# Shaping a helical minibinder against a yeast PPPDE domain

The target is a PPPDE domain-containing protein from the Saccharomycetales, the budding yeasts, and the sequence used may represent just one domain of it. The site is a largely hydrophobic surface of helices and loops, with small contributions from strands.

Target sequence: MSDVQLYVYDLSKGLARSFGPMLGLSIEGVWHSAIVVHGKEIYFGQGIHVCDAGKTHLGAAEKVEQLGKTELPWEIIAEYLEDINERWSAEKYHLLEHNCNHFSAYLSEFLTGAGIPLYVSSVASQVAATPFGQMLSQQLAFNNGGATWVP

Starting binder, 71 residues: QILFRLIDLAIRLLRRRGGDPEASFIALVVAIAAMGRLEDGDEDEEESEEEEEAFEEFYNFLKELEDELDQ

Backbone model:
């Protein structure tokens, strides 16, 4: 059995606390997350990325959450990541509907049977619920050609 | 006003080709926050000194991200 952890990074480096109340949003960070298992850190952005735990460009994780345990050895997990690569390719990334936190939840479900903490995943849904979020997301996806990298 | 500058910078980051998903995500959240504040601000608007400092901190933060991506 191996521990499965979520490394959580605040992309705003603490600034979201200043904006959340101004928008009526209940957020304390703009969260990026990655799954850590077998000493590897796995996340989605421009495709699925794997590195040694703690070695991403984001520096130290703000929080580490315990997601559960897995009986799967690394070799099986790596094979699974290859099997799902098409679903999580770079051109499939969508800031609000198919982002790094959606991937972390998807992979956690496979490894442990459970998702990730709601505070991590709720930023995108709170933003999507605003009139500006819907309008801006549609314009960016349309203006960038939908099939290319969309922010 | 700082809000216009912040929105402009955030949109510039969002439109960047070959973009960075993390930088794009923070820029989207910031743009939405600033646009909501701007729409709401017809009222007499006094931004508190704390609010102005927060917006300036976000501007500086996004500007540093832009500079890093340009290098």

The binder has three helices. Helix 2 initially supplies most of the contacts, while helix 3 lies beside target Ser12, Leu15 and Phe19. Each variant mutates the best binder so far, called the incumbent, and is compared with it. All structures and outcomes here are computed rather than measured, and real binding may differ.

## The second and third helices

The first variant is Gly36Glu/Phe61Tyr. Gly36 grazes target Phe132, and Phe61 rests against target Ser12, Lys13 and Leu15. Engineered into the starting design, the pair tightens predicted binding and gives a new incumbent. Glu36 leans on target Phe132, while Tyr61 keeps the old ring's contacts and hydrogen-bonds to the backbone of target Leu11. Tyrosine plausibly suits a spot where a hydrophobic surface meets exposed backbone, though either mutation could contribute.

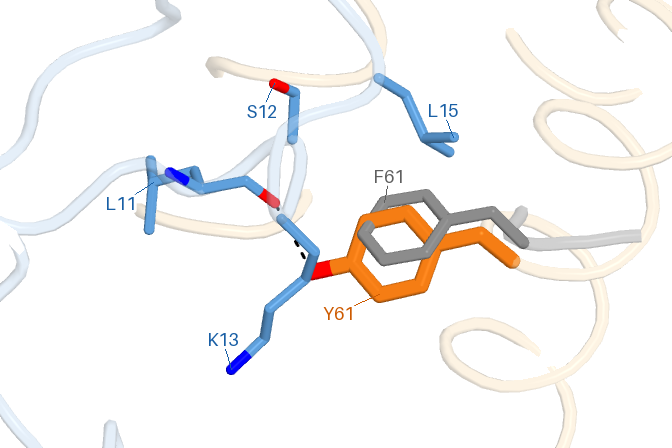
Phe61Tyr beside target Leu11, Ser12, Lys13 and Leu15, with the old side chain gray, the new one orange and target residues blue. In every panel, a dashed line is a polar contact in that particular model; the text follows the consensus of the predictions, so the two can differ.

In Leu13Ile/Ala54Ile, the original residues only brush the target, at Trp149 and Met22 respectively. For predicted binding, the pair is inconsequential, and the incumbent stays. Ile13 makes no lasting contact and Ile54 reaches target Ser18, a small polar partner that probably offers it little.

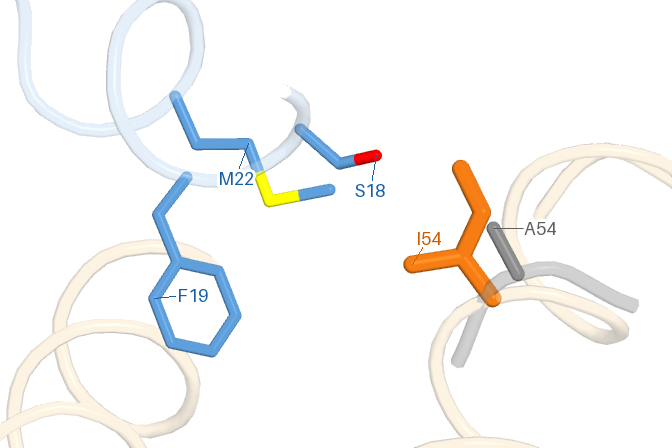
Ala54Ile near target Ser18, Phe19 and Met22.

Pro21Asn/Ile32Val replaces a proline touching target Gly45, Gln46 and Tyr93, and an isoleucine among target Val127, Thr130, Phe132, Gly133 and Leu136. After these mutations, the binder is predicted to bind much more tightly, and it becomes the incumbent. Asn21 hydrogen-bonds to the backbone of target Gly45, and binder Glu22 gains a hydrogen bond to target His57, although binder Gly19 loses one to target Gln46. Val32 retains target Thr130 and Phe132. The new polar anchors, an easier fit for valine, or both may be responsible.

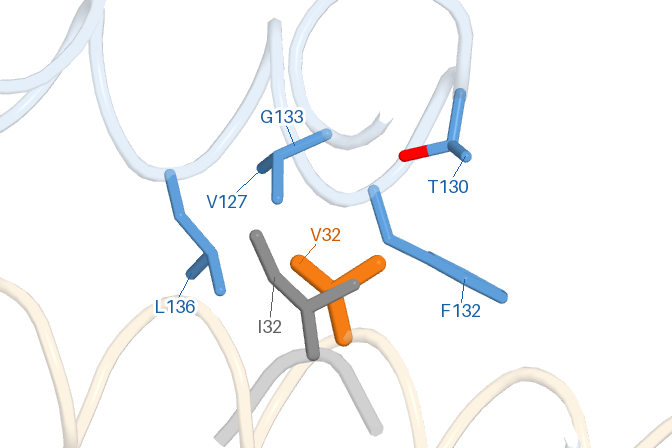
Ile32Val among target Val127, Thr130, Phe132, Gly133 and Leu136.

Next comes Leu28Met/Arg37Ala. Leu28 contacts target Leu95, Leu96, Val127 and Leu136, and Arg37 lies against target Leu23. The pair seems to hurt binding in the model and is dropped. Met28 trades target Leu96 for Leu140, Ala37 makes no stable contact, and binder Glu22 lies less closely against target His57. Methionine's flexibility or the loss of arginine's long aliphatic stem could explain the cost.

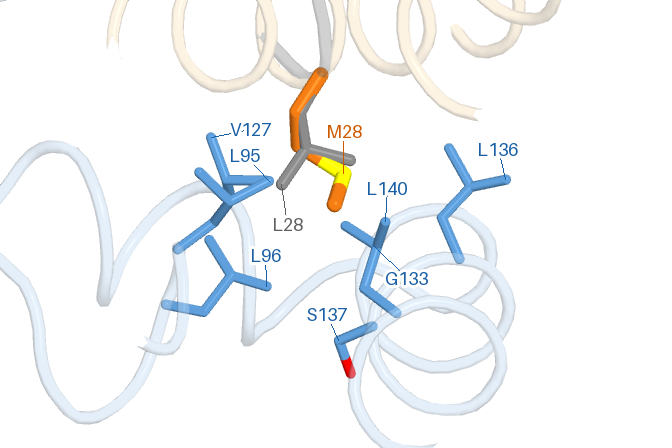
Leu28Met with target Leu95, Leu96, Val127, Leu136 and Leu140.

## The surface around target Val30

In Asn21Phe/Phe25Tyr, the original asparagine bonds to target Gly45, and Phe25 sits among target Leu11, Val30, Val123 and Ala124. Introduced into the incumbent, the pair probably loosens predicted binding, so it is not kept. Tyr25 hydrogen-bonds to the backbone of target Ala124, but Phe21 gives up the Gly45 bond and touches target Trp149 instead. One polar anchor may have been gained at the expense of another.

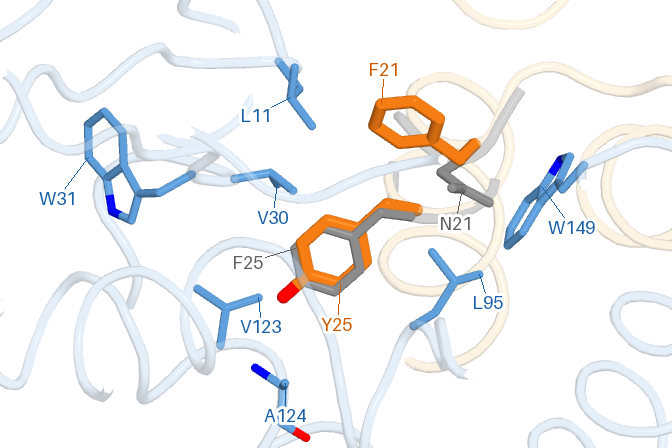
Asn21Phe/Phe25Tyr with target Leu11, Val30, Val123, Ala124 and Trp149.

Phe25Tyr/Ile26Leu changes the same phenylalanine along with an isoleucine touching target Ser12 and Val30. For predicted binding, this combination is beneficial, and it becomes the incumbent. Tyr25 again bonds to target Ala124, Leu26 extends to target Leu11, and binder Val29 meets target Val127. Leucine branches farther from the backbone than isoleucine, which may fit better here. The comparison also casts suspicion on Phe21 in the previous variant, without isolating it.

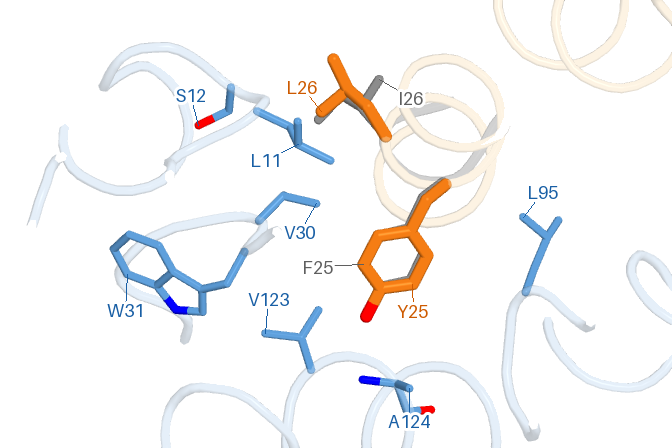
Phe25Tyr/Ile26Leu with target Leu11, Ser12, Val30, Leu95 and Ala124.

Leu26Tyr/Val32Leu enlarges two residues: Leu26 covers target Leu11, Ser12 and Val30, and Val32 meets target Val127, Thr130 and Phe132. After these mutations, the modelled binder holds far more loosely, and the variant is discarded. Tyr26 keeps only target Ser12, Leu32 loses target Thr130, and binder Glu22 loses its bond to target His57. Extra bulk at either position may unseat the helix.

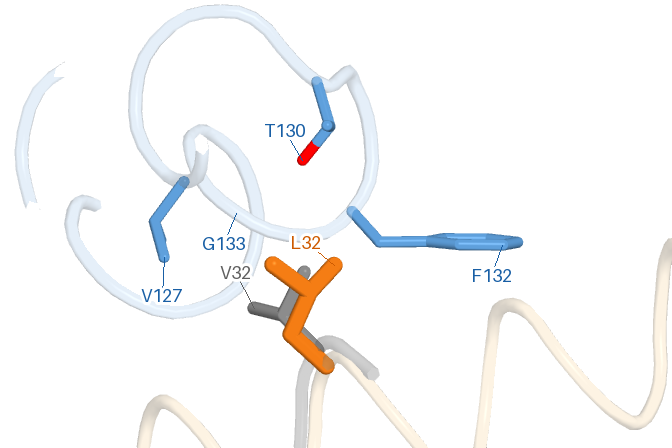
Val32Leu beside target Val127, Thr130, Phe132 and Gly133.

Tyr25Arg/Glu36Tyr replaces the tyrosine touching target Val30, Leu95 and Ala124, and a glutamate now resting on target Thr130. The pair appears to hurt predicted binding severely and is rejected. The model cannot place this binder reliably, so new contacts cannot be read. Burying arginine's charge among hydrophobic residues is a plausible cause, although Tyr36 may share the blame.

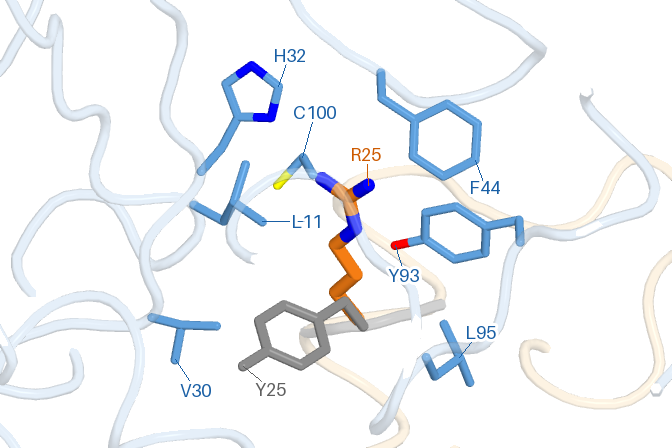
Tyr25Arg, laid onto the earlier design's pose, near target Leu11, Val30, His32, Tyr93 and Leu95.

Leu26Arg/Glu57Arg alters the leucine over target Leu11, Ser12 and Val30, and a glutamate touching target Phe19. Engineered into the incumbent, these mutations greatly loosen predicted binding and are left behind. Arg57 still touches target Phe19, but Arg26 retains only target Leu11, and binder Tyr25 loses its bond to target Ala124. A long, charged side chain probably replaces leucine poorly here, though the charge reversal at 57 could also matter.

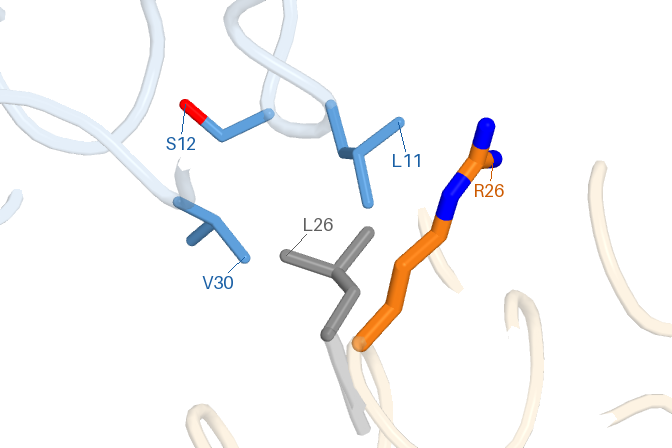
Leu26Arg beside target Leu11, Ser12 and Val30.

## Along the length of helix 2

In Arg17Thr/Ala33Thr, the original arginine lies in a loop with no persistent target contact, and Ala33 touches target Leu23 and Leu25. For predicted binding, the pair is harmful, and the incumbent stays. Thr17 remains unengaged, Thr33 keeps only target Leu25, and binder Asn21 loses its bond to target Gly45. A hydroxyl may be unwelcome among leucines, or the altered loop may disturb the start of helix 2.

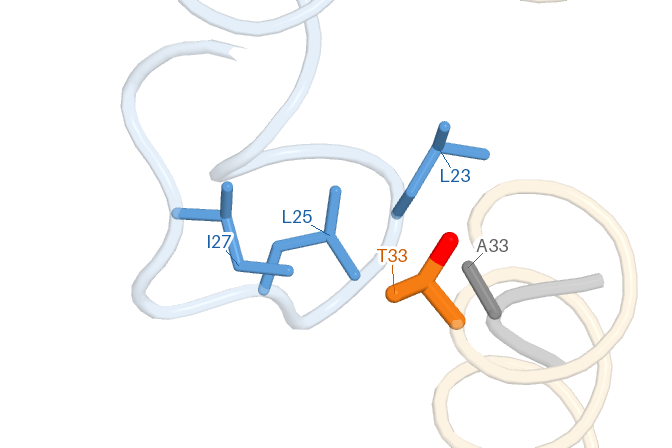
Ala33Thr near target Leu23, Leu25 and Ile27.

Ser24Arg/Tyr25Trp changes a serine touching target Leu95 and the tyrosine bonded to target Ala124. After these mutations, the binder is expected to bind about as before, and the incumbent is retained. Arg24 stays on target Leu95. Trp25 spreads across target Leu11, Val30, Leu96, Val123 and Ala124 and hydrogen-bonds to the backbone of target Trp31, while binder Glu22 loses its bond to target His57. The pocket apparently accepts a larger aromatic ring, with gains and losses perhaps cancelling.

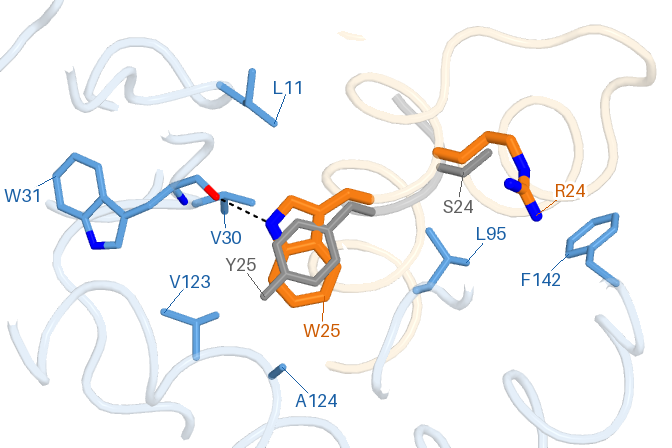
Ser24Arg/Tyr25Trp with target Leu11, Val30, Trp31, Leu95, Val123 and Ala124.

Asn21Tyr/Ser24Val replaces the asparagine at target Gly45 and Tyr93 and the serine at target Leu95. The pair seems to hurt computed binding and is dropped. Yet Tyr21 hydrogen-bonds to the backbone of target Ala90 and Asn143, and Val24 adds target Leu140 and Ala147. The bonds from binder position 21 to target Gly45 and from binder Glu22 to target His57 both disappear, and they may be worth more than the broader contact that replaces them.

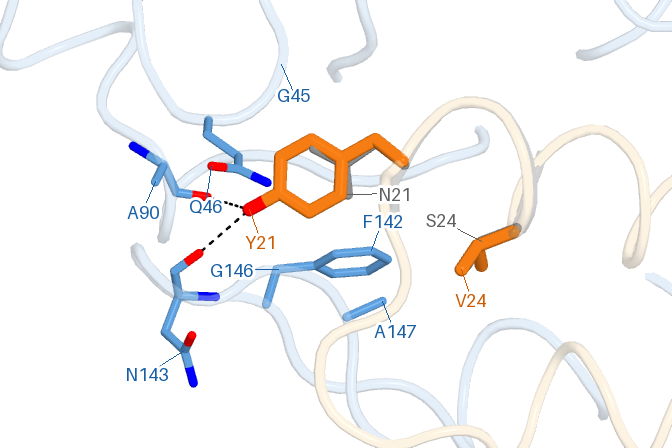
Asn21Tyr/Ser24Val with target Gly45, Gln46, Ala90, Asn143 and Ala147.

In Ala31Glu/Glu50Gly, the original alanine skims target Phe132 and Leu136, and Glu50 touches target Met22. Introduced into the incumbent, the pair loosens predicted binding and is not adopted. Glu31 presses on target Leu136, Gly50 leaves the interface, and binder Glu22 again loses its bond to target His57. A carboxylate beside leucine and a flexible glycine within helix 3 are both plausible liabilities.

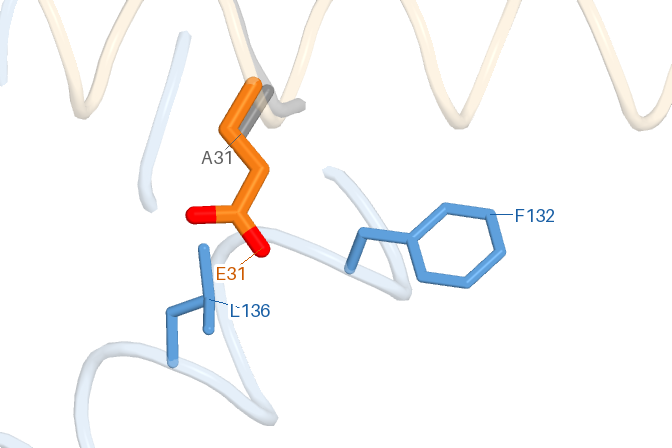
Ala31Glu beside target Phe132 and Leu136.

Tyr25Leu/Ala33Gln exchanges the ring at target Val30, Leu95 and Ala124 and the alanine at target Leu23 and Leu25. For predicted binding, the pair is very harmful, and it is discarded. The new leucine reaches only target Leu11 and Val30, and Gln33 only target Leu25. Binder Tyr61 also loses its bond to target Leu11. Leucine may underfill the aromatic pocket, while glutamine brings a polar group to a hydrophobic patch.

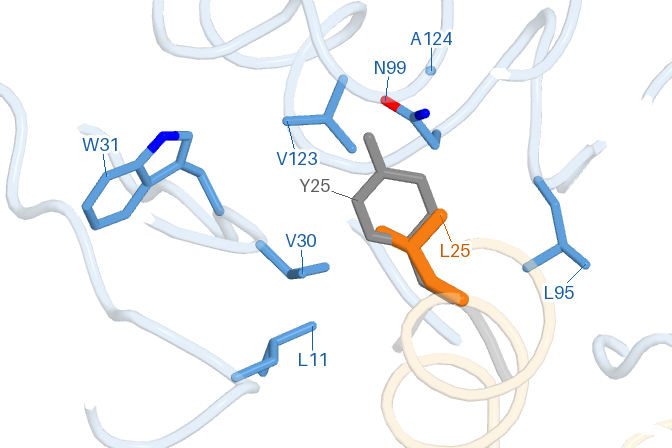
Tyr25Leu with target Leu11, Val30, Leu95, Val123 and Ala124.

## The flanks of the interface

Ala33Ile/Phe55His changes the same alanine, at target Leu23 and Leu25, and a phenylalanine touching target Leu23. After these mutations, the binder likely binds tighter according to the model, and it becomes the incumbent. Ile33 contacts target Phe19 and Met22, while His55 touches target Phe19 and hydrogen-bonds to the backbone of target Ser18. Binder Leu3 and Ala34 also gather around that phenylalanine. Unlike threonine or glutamine, isoleucine offers purely hydrophobic bulk, which probably suits this patch, but His55 may contribute as much.

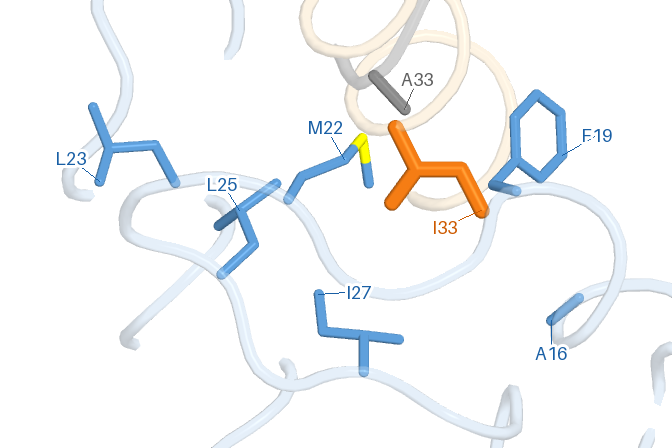
Ala33Ile among target Phe19, Met22, Leu23, Leu25 and Ile27.

In Gly19Leu/Glu36Ile, the original loop glycine just reaches target Ala147, and Glu36 lies on target Leu25 and Thr130. The pair seems to hurt predicted binding badly and is rejected. The binder shifts position: Leu19 meets target His57 and Leu58, binder Glu22 loses His57, and Ile36 trades target Thr130 for Phe132. The loop may need glycine's conformational freedom, or a branched residue at 36 may displace the helix.

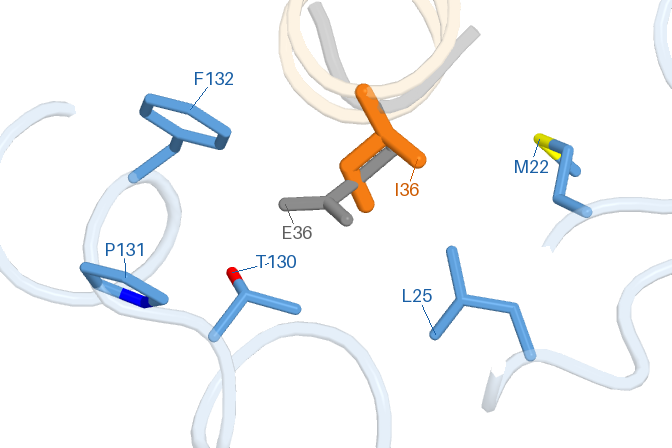
Glu36Ile near target Met22, Leu25, Thr130 and Phe132.

Ser24Lys/Leu28Ala alters the serine at target Leu95 and the leucine against target Leu95, Leu96 and Leu136. Engineered into the incumbent, the pair preserves predicted binding and does not displace it. Lys24 stays on target Leu95, Ala28 only grazes its neighbors, and binder Glu22 loses target His57. The contacts do not explain why these losses cost so little.

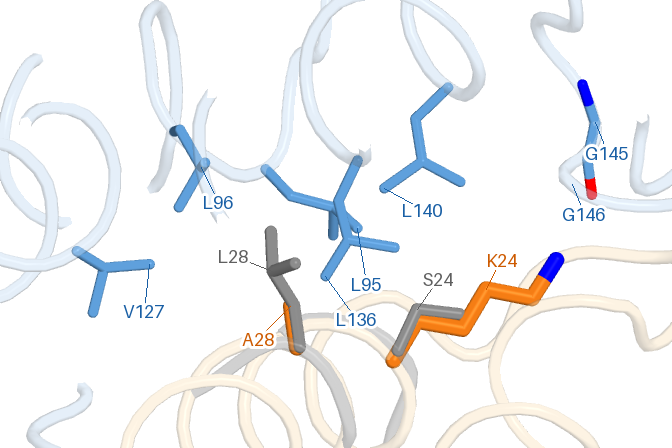
Ser24Lys/Leu28Ala with target Leu95, Leu96, Val127 and Leu136.

Ser24Lys/Asn60Asp repeats that serine mutation and changes an asparagine with no lasting target contact. For predicted binding, the pair is inconsequential, and the incumbent stands. Lys24 touches target Leu95 and hydrogen-bonds to target Asn144, while Asp60 stays clear. The new bond may add little because water competes for it.

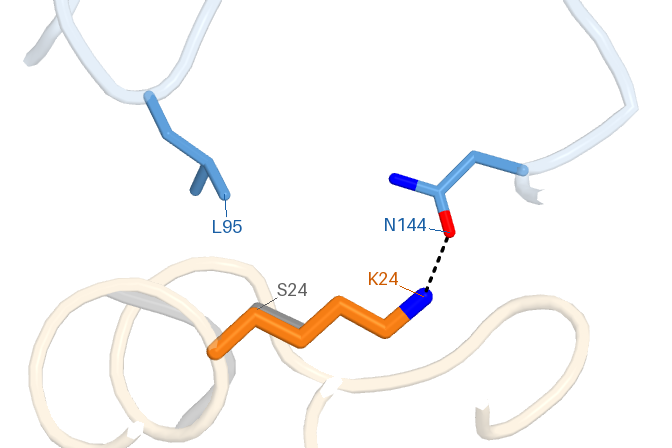
Ser24Lys beside target Leu95 and Asn144.

Leu26Tyr/Glu36Val replaces the leucine over target Leu11, Ser12 and Val30 and the glutamate at target Leu25 and Thr130. After these mutations, the binder is predicted to bind far more loosely, and the variant is dropped. Tyr26 keeps leucine's partners, and Val36 touches target Met22, Leu25 and Phe132, but binder Leu3 and Leu6 lose target Phe19. Both Tyr26 and replacements of Glu36 have fared badly with other partners, so either could be disturbing how the binder sits.

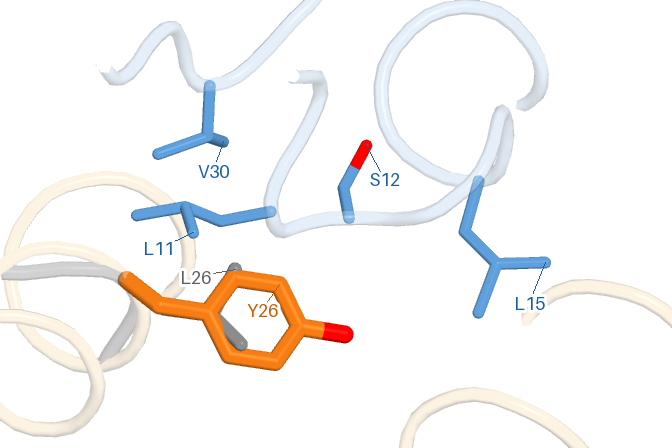
Leu26Tyr beside target Leu11, Ser12, Leu15 and Val30.

## The interface as a whole

The best design carries Pro21Asn/Phe25Tyr/Ile26Leu/Ile32Val/Ala33Ile/Gly36Glu/Phe55His/Phe61Tyr. Its interface is confidently modelled, and its predicted binding is far better than that of the starting design.

Final binder: QILFRLIDLAIRLLRRRGGDNEASYLALVVAVIAMERLEDGDEDEEESEEEEEAHEEFYNYLKELEDELDQ

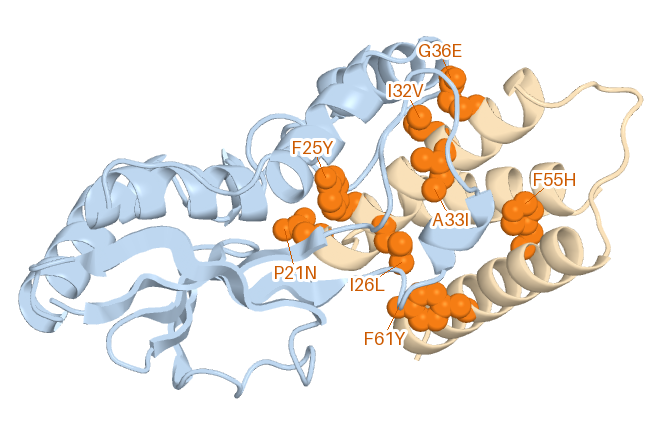
The final complex, with the target pale blue, the binder pale orange and side chains that differ from the start as orange spheres.

Because mutations come in pairs, the preferences at single positions are inferences. The predictions favor a hydrophobic face on helix 2: an aromatic ring at binder position 25 and leucine at 26 around target Val30, valines at 29 and 32 against target Val127, and isoleucine at 33 against target Phe19 and Met22. Tyrosine and tryptophan both serve at 25, and Tyr25's bond to target Ala124 is absent from the final model, so the ring may matter more than its hydroxyl. Binder Leu3, Leu6 and Phe58 help enclose target Phe19.

Around this core, the predictions favor hydrogen bonds from binder Asn21, His55 and Tyr61 to the backbone of target Gly45, Ser18 and Leu11 respectively, and from binder Glu22 to target His57, although some variants lose that last bond without net cost. Binder Gly19 and Glu36 are best retained. Position 24 tolerates lysine or arginine, and 28 tolerates alanine alongside Lys24.

The predictions argue against aromatic rings at binder position 21, arginine or leucine at 25, tyrosine or arginine at 26, polar side chains at 33, and hydrophobic replacements at 36. They favor a close-fitting hydrophobic core with well-placed polar anchors over simply adding bulk or contacts.